# A minibinder against an acetone carboxylase gamma subunit-like protein

A tryptophan sat on a loop of the target, the only one in a binding site that also took in strands, an acidic patch and a short stretch of helix. The target was the acetone carboxylase gamma subunit-like protein of Verminephrobacter eiseniae, and the binder was a helical miniprotein of 93 residues.

Target: MKINMTEALAIDMDRCGWVCRKCGHEHGPAEQNYKQGLLVYARDPRQVHQAIIDPQQYAKTFAPQPEWVRIIEYYCPQCALLVEAEYLPPGHPPVHDMQFDLASLRALAARIQGAAQ

Starting binder: GFERILRRLRRFARRYPGARNLAIMAENQARNLERRIRFFEEQLRAAGDDEDARELARAIYRYFVEKYREFLRKLRQFVRVQERLLRRRRRRR

A model of the two together, with the target as the first chain:
Amino acid sequence: MKINMTEALAIDMDRCGWVCRKCGHEHGPAEQNYKQGLLVYARDPRQVHQAIIDPQQYAKTFAPQPEWVRIIEYYCPQCALLVEAEYLPPGHPPVHDMQFDLASLRALAARIQGAAQ
Amino acid sequence: GFERILRRLRRFARRYPGARNLAIMAENQARNLERRIRFFEEQLRAAGDDEDARELARAIYRYFVEKYREFLRKLRQFVRVQERLLRRRRRRR
Repeated sequence: MKINMTEALAIDMDRCGWVCRKCGHEHGPAEQNYKQGLLVYARDPRQVHQAIIDPQQYAKTFAPQPEWVRIIEYYCPQCALLVEAEYLPPGHPPVHDMQFDLASLRALAARIQGAAQ
Repeated sequence: GFERILRRLRRFARRYPGARNLAIMAENQARNLERRIRFFEEQLRAAGDDEDARELARAIYRYFVEKYREFLRKLRQFVRVQERLLRRRRRRR
């Protein structure tokens, strides 16, 4: 049984691991930060948030300054699907944002599969 | 809620570089948790009357809601501590 966590990412409950929803590539154990199994690309914020030079919009459109924040993108190493992006201060490690109680999650999944039988 | 706490944290960030890093992290964490909550709200709607799909989506939804509440509690506590330390520095001068 696979539990979809995002548009790009799922947990395989049988193997207890992170998987790519597009190609099925395994990104490592589910208790580990899934970002450890992904390709990392640090992007200049000005490439994403370009200022628009328009007198009617000038005060509303500013790009973030690169010395304050970096945009970190994480890609599936097999199919290049963009899995996650985050805004981090320079030098900050990847945020471990999905730390489930895997025993509880596995028990729920098993109960659901048992009920369907 | 979060917007008020973030505004207080950004005031510290103008004076203290450590608070600047925390403000960026806090905003990123809040956006990630809100995006996760929104994803499972959509899964609940998409499940319709499929009770198994709804139960699973609801359990994970509750996990992220609890994480968001815990995050806000910790952030509020941190801001309160920093404000107290700033007041102590003023009194010593």

Every structure and binding effect here was computed rather than measured. Each trial edited the working design, the best binder so far, and was compared with it.

## The tryptophan loop and the acidic patch

Trial 1 was R20K, in the binder's second helix, where the arginine lay against target W68. The predicted call was no change in binding. Lysine rested on W68 too, suggesting that either long, positive side chain could cover the ring. R20 stayed.

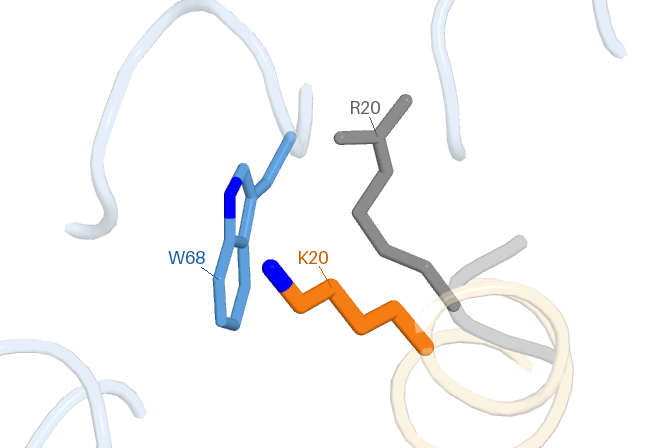
R20K beside target W68, with the old side chain gray, the new one orange and target residues blue. In every panel, a dashed line is a polar contact in that particular model; the text goes by what most predictions agree on, which may be fewer bonds.

Trial 2 was I24N+R36Q+E55Q. I24 touched target W68, L88 and P89; R36 touched target T6 and M98 and formed salt bridges with E84 and D97; E55, in the third helix, met target L108 and R111. The edits likely made a much looser binder, and no reliable pose emerged. Lost hydrophobic surface and lost charge pairs were both plausible causes.

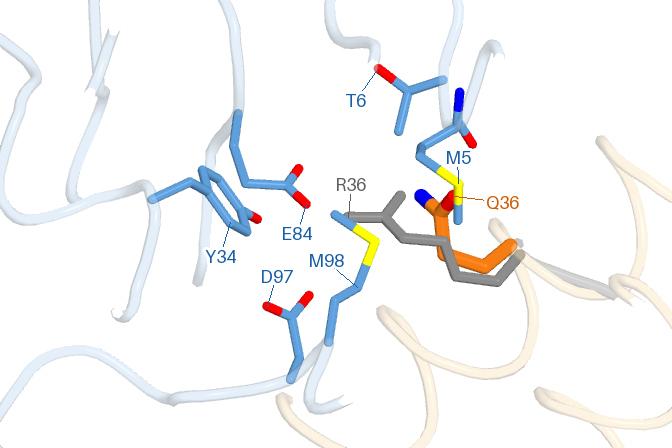
R36Q overlaid on the working design's pose, near target T6, E84, D97 and M98.

Trial 3, R36F+Y63I, changed the same arginine and a tyrosine that lay along target Q99 and F100, hydrogen bonding to the Q99 backbone. In the model, the binder appeared far worse at binding and had no dependable placement. Phenylalanine could not pair with acids, nor isoleucine replace a hydroxyl, so either might have been responsible.

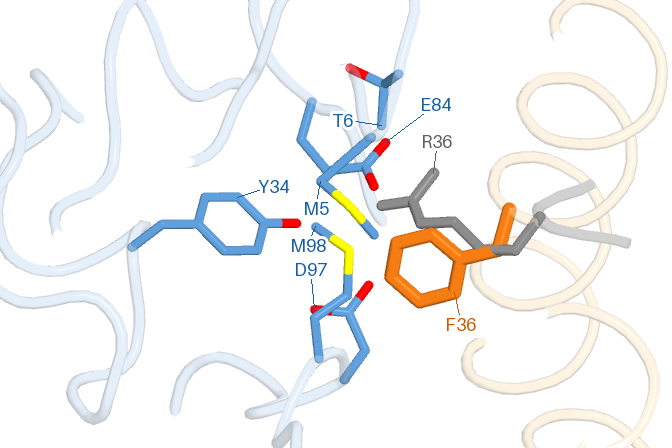
R36F overlaid on the working design's pose, near target Y34, E84, D97 and M98.

## Around target M5 and F100

Trial 4, F64R, replaced a third-helix ring nestled against target M98 and F100. Predicted affinity decreased, and the pose became uncertain. A charged group probably suited those oily neighbours poorly.

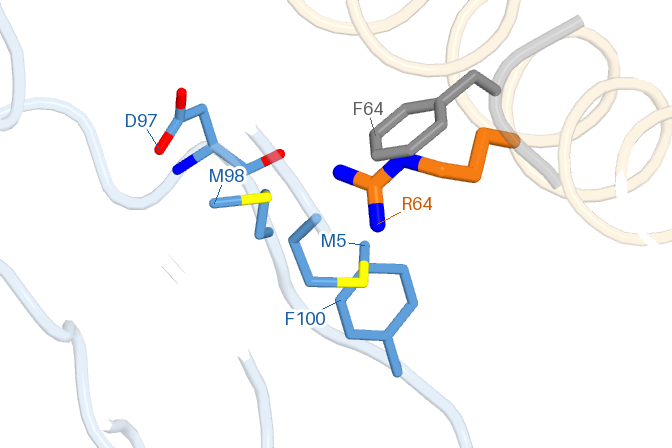
F64R overlaid on the working design's pose, near target M5, M98 and F100.

Trial 5 was I24Y+R35Y+R36N. I24 sat by target W68, while both arginines paired with target E84. The prediction was greatly reduced binding, with no trustworthy pose. Removing both charges from the acidic patch may have hurt, as may the extra bulk at 24.

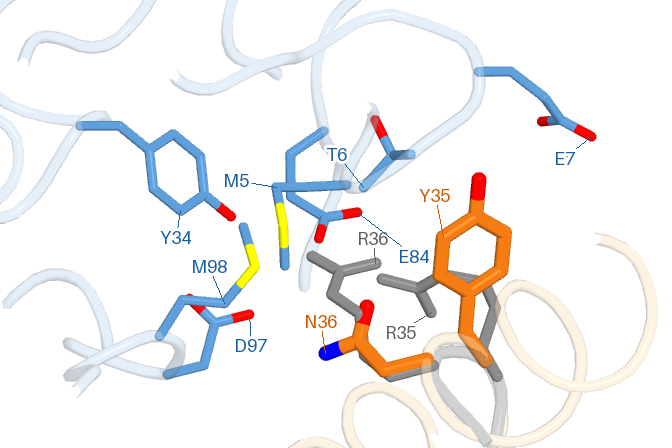
R35Y+R36N overlaid on the working design's pose, near target E7, E84 and D97.

Trial 6 was I60N, at an isoleucine leaning on target M5. This likely made a far looser binder, which the model could not place with confidence. One edit sufficed, suggesting that this spot needed a hydrophobic side chain and tolerated a polar amide badly.

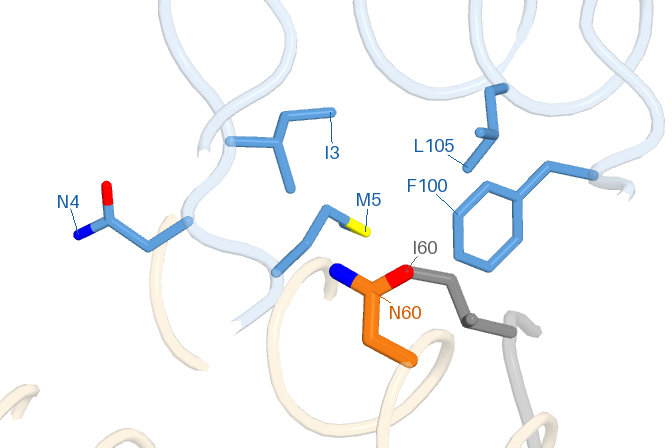
I60N among target I3, M5, F100 and L105.

Trial 7 was F39Y+F64W. F39 covered target M5, T6 and E7, and F64 met target M98 and F100. The modelled binder came out worse at binding. Y39 hydrogen bonded to target R21 but left M5 and T6, while W64 bonded to the M5 backbone and left F100. Binder R35 also lost its salt bridge. The larger rings may have shifted the fit more than their new bonds could repay.

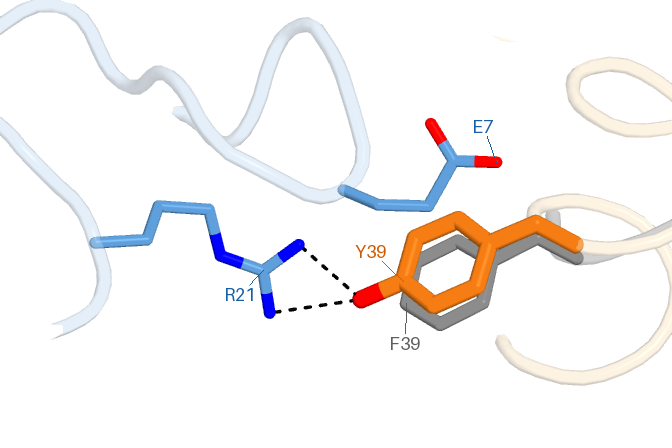
F39Y near target E7 and R21, with the working design overlaid on the variant's pose.

## The target's helix and nearby strands

Trial 8, A53R, altered a third-helix alanine with no lasting target contact. Predicted affinity increased, and this became the working design. R53 reached target I112, probably extending the interface with the hydrocarbon part of its side chain. Binder D52 and I60 also picked up target R111 and L105, respectively.

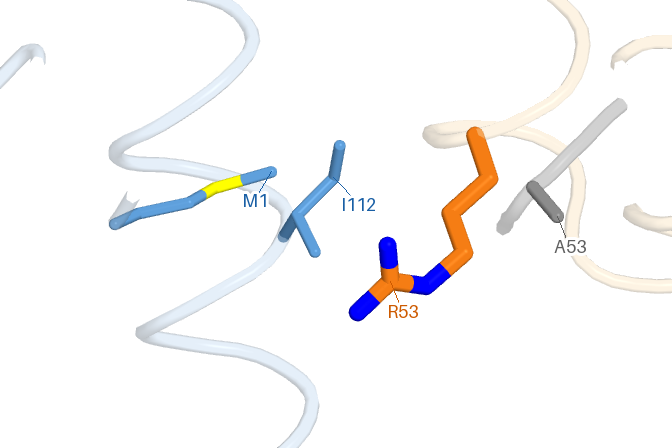
A53R near target M1 and I112.

Trial 9 was F39I+I60F. F39 spanned target N4 through E7, and I60 touched target M5, F100 and L105. The predicted call was reduced binding. I39 held only T6, whereas F60 kept the old partners and added target I3. Lost coverage at 39 seemed the simpler explanation, though crowding at 60 remained possible.

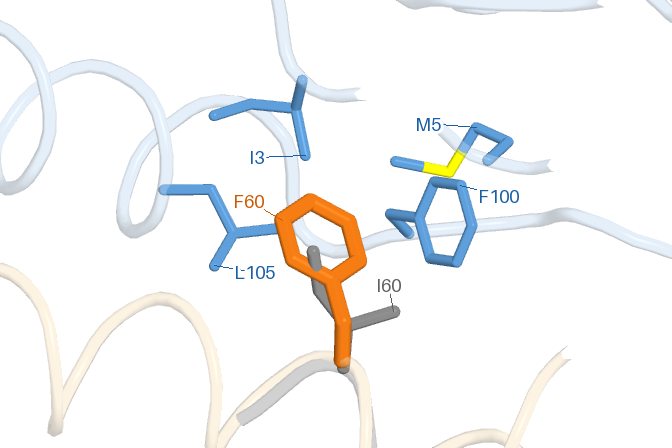
I60F among target I3, M5, F100 and L105.

Trial 10 was D52E+L56I. D52 touched target I112 and formed a salt bridge with R111; L56 met target I3, L108 and I112. The pair likely loosened binding. E52 kept only I112, and I56 only I3, so a poorer hold on the target's helix was a reasonable inference.

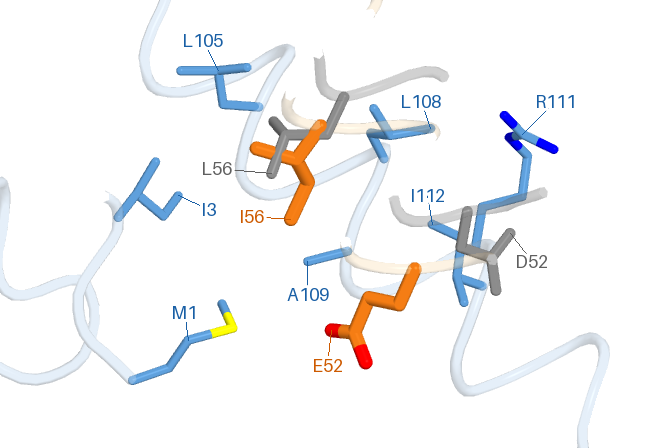
D52E+L56I near target I3, L108, R111 and I112.

Trial 11 was M25I+F40Q, both in the second helix. M25 lay against target V69, Y87, L88 and P89, and F40 against target M5. In the model, the binder appeared better at binding, and both edits were carried forward. I25 retained V69 and Y87. Q40 hydrogen bonded to the backbone of target N4 and M5, and binder Q43 gained a bond to N4. An amide plausibly suited that strand's available backbone, though neither edit was tested alone.

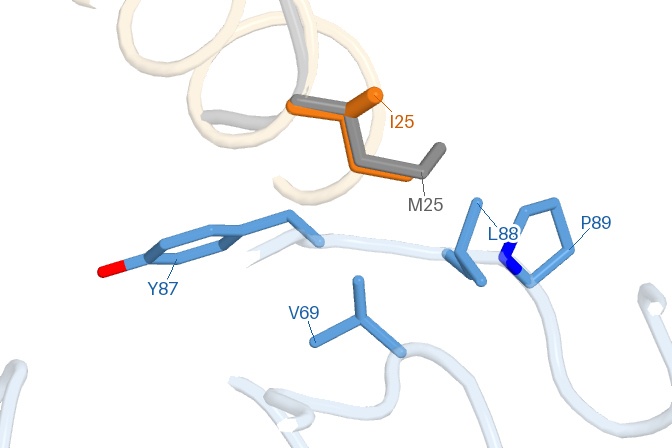
M25I beside target V69, Y87, L88 and P89.

Trial 12 was R35L+F39Y+E55F. R35 now touched target E7, F39 covered target N4 through E7 and R21, and E55 paired with target R111 beside L108. Predicted affinity fell sharply. L35 made no consistent contact, F55 kept L108 without the salt bridge, and Y39 again bonded to R21. Binder Q40 and Q43 lost their bonds to N4. These polar losses together may have explained the drop.

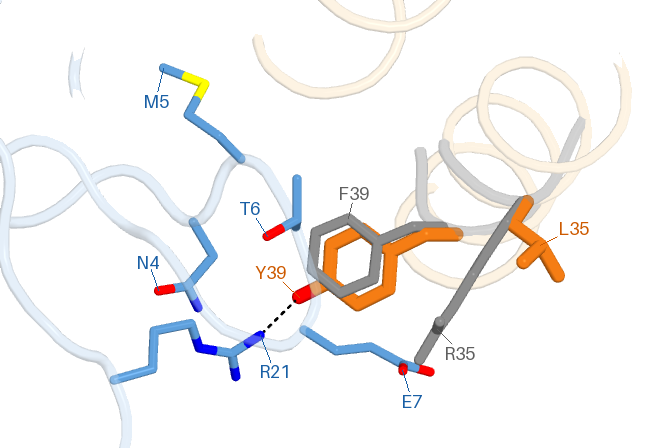
R35L+F39Y near target N4, M5, T6, E7 and R21.

## The rim and the centre of the site

Trial 13, R14N, changed a first-helix arginine that only grazed target Y58. The prediction was no effect on binding. N14 found no regular partner, so the position probably mattered little, and R14 stayed.

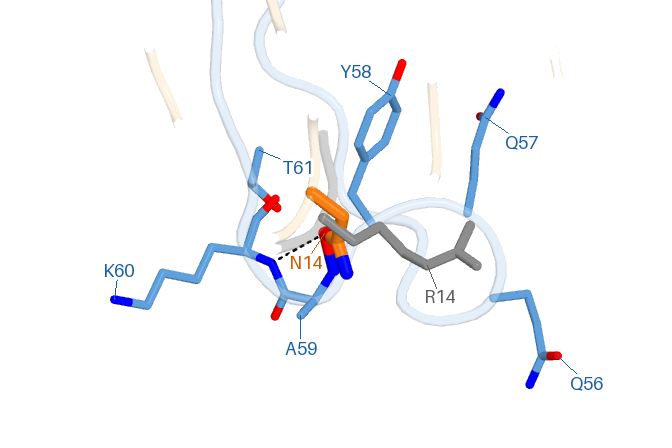
R14N near target Q57, Y58 and K60.

Trial 14 was D52E alone, at the aspartate touching target R111 and I112. The result was likely neither tighter nor looser, and was not kept. E52 lost the R111 salt bridge, and binder R53 left I112. Those contacts seemed dispensable, which cast suspicion on L56I in trial 10, although the working design had since changed.

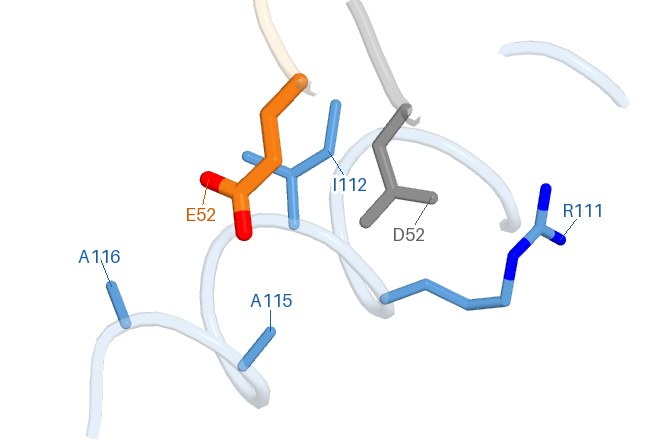
D52E beside target R111 and I112.

Trial 15 was I24L+R36K+L56V. I24 touched target H49, P64 and Y87; R36 engaged target T6, Y34, E84, D97 and M98; L56 met target I3 and L108. The modelled binder was better at binding and became the working design. L24 kept P64 and Y87, K36 kept T6 and the E84 salt bridge, and V56 held both partners, including the L108 that I56 had lost. Binder N28 and N32 gained hydrogen bonds to the backbone of target A85. The second helix may have seated better, but no single edit could be credited.

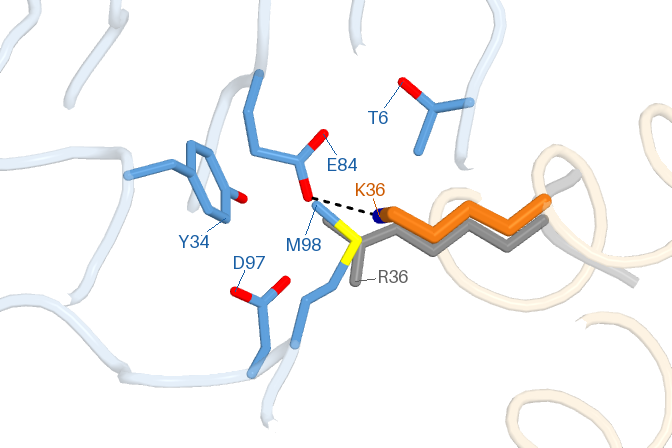
R36K near target T6, Y34, E84, D97 and M98.

Trial 16 was R15Y+R20Y. R15 had no steady partner, and R20 now rested on target F62. Predicted affinity was maintained, and both arginines stayed. Y15 brushed F62 while Y20 moved to target A63 and P64, apparently an even exchange of contacts at the rim.

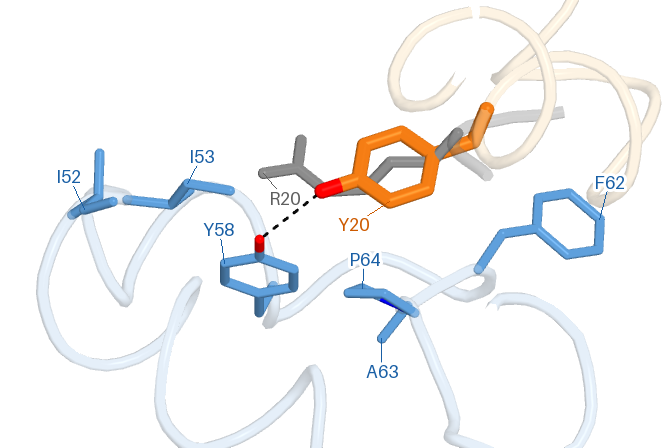
R20Y near target F62, A63 and P64.

Trial 17 was R14Y+N32T+Y63A. R14 lacked a stable contact, N32 hydrogen bonded to target E84 and A85, and Y63 lay along target M98 through F100, bonding to the backbone of D97 and Q99. The predicted call was reduced binding. Y14 stayed clear, T32 only skimmed E84 and D97, and A63 retained just F100. Binder N28 also lost its A85 bond. The shorter side chains at 32 and 63 probably fell short of their hydrogen-bond partners.

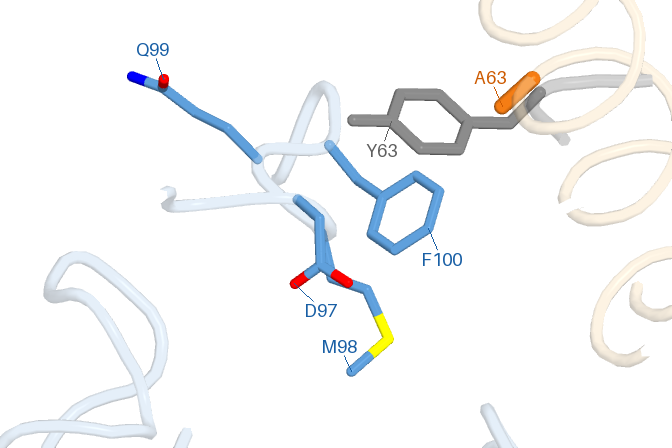
Y63A beside target D97, M98, Q99 and F100.

Trial 18 was R31Y+D52N+I60F. R31 grazed target Y87, D52 touched target I112, and I60 sat among target I3, M5, F100 and L105. Together these likely made a looser binder. Y31 had no steady contact, while N52 and F60 kept the old partners. Elsewhere, backbone bonds to target A85 and N4 were lost and salt bridges gained, so the contacts gave no clear explanation.

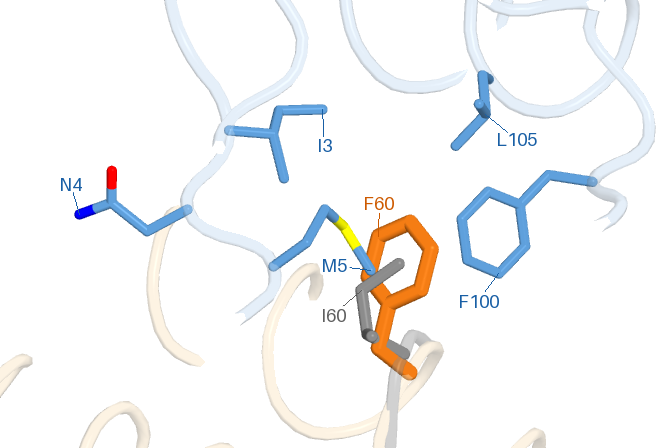
I60F among target I3, N4, M5, F100 and L105.

Trial 19 was R14Q+R15Y+R20Y. Of the old residues, only R20 had a steady partner, target F62. In the model, the binder appeared no better or worse at binding, and the edits were set aside. Q14 and Y15 stayed clear while Y20 again met target A63 and P64, further suggesting a tolerant rim.

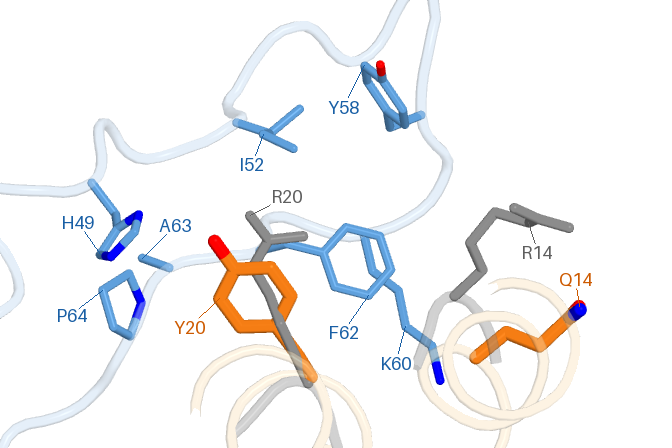
R14Q+R20Y near target Y58, F62, A63 and P64.

## What the target wanted

The best design came from trial 15 and carried I24L+M25I+R36K+F40Q+A53R+L56V. It was predicted to bind far better than the starting design, with a confidently modelled interface.

Final binder: GFERILRRLRRFARRYPGARNLALIAENQARNLERKIRFQEEQLRAAGDDEDRREVARAIYRYFVEKYREFLRKLRQFVRVQERLLRRRRRRR

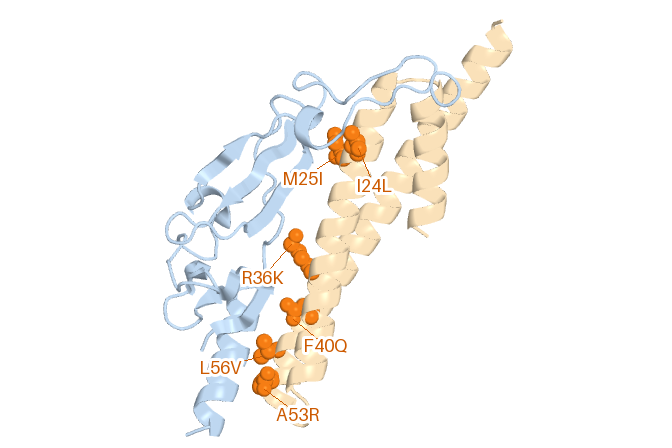
The final complex, with the target pale blue, the binder pale orange and side chains that differ from the start as orange spheres.

The predictions favored a hydrophobic centre: binder I60 and F64 against the patch formed by target M5, M98 and F100, with V56 beside target I3 and L108. Aliphatic residues at binder positions 24 and 25 suited target Y87, and F39 covered the N4 to E7 stretch. Arginine at 53 helped when introduced, though its I112 contact did not persist.

Around that centre, the favored binder offered hydrogen bonds to the target's backbone from N28, N32, Q40 and Y63. It also placed positive side chains at 35 and 36 opposite target E7 and E84, and a negative one at 55 opposite target R111. Binder positions 14, 15 and 20 were forgiving.

The clearest things to avoid were a polar residue at 60 and a positive charge at 64. The predictions also disfavored larger rings at those positions, replacing F39 or Y63, and removing the charge at 35, 36 or 55, though that evidence came only from combined edits.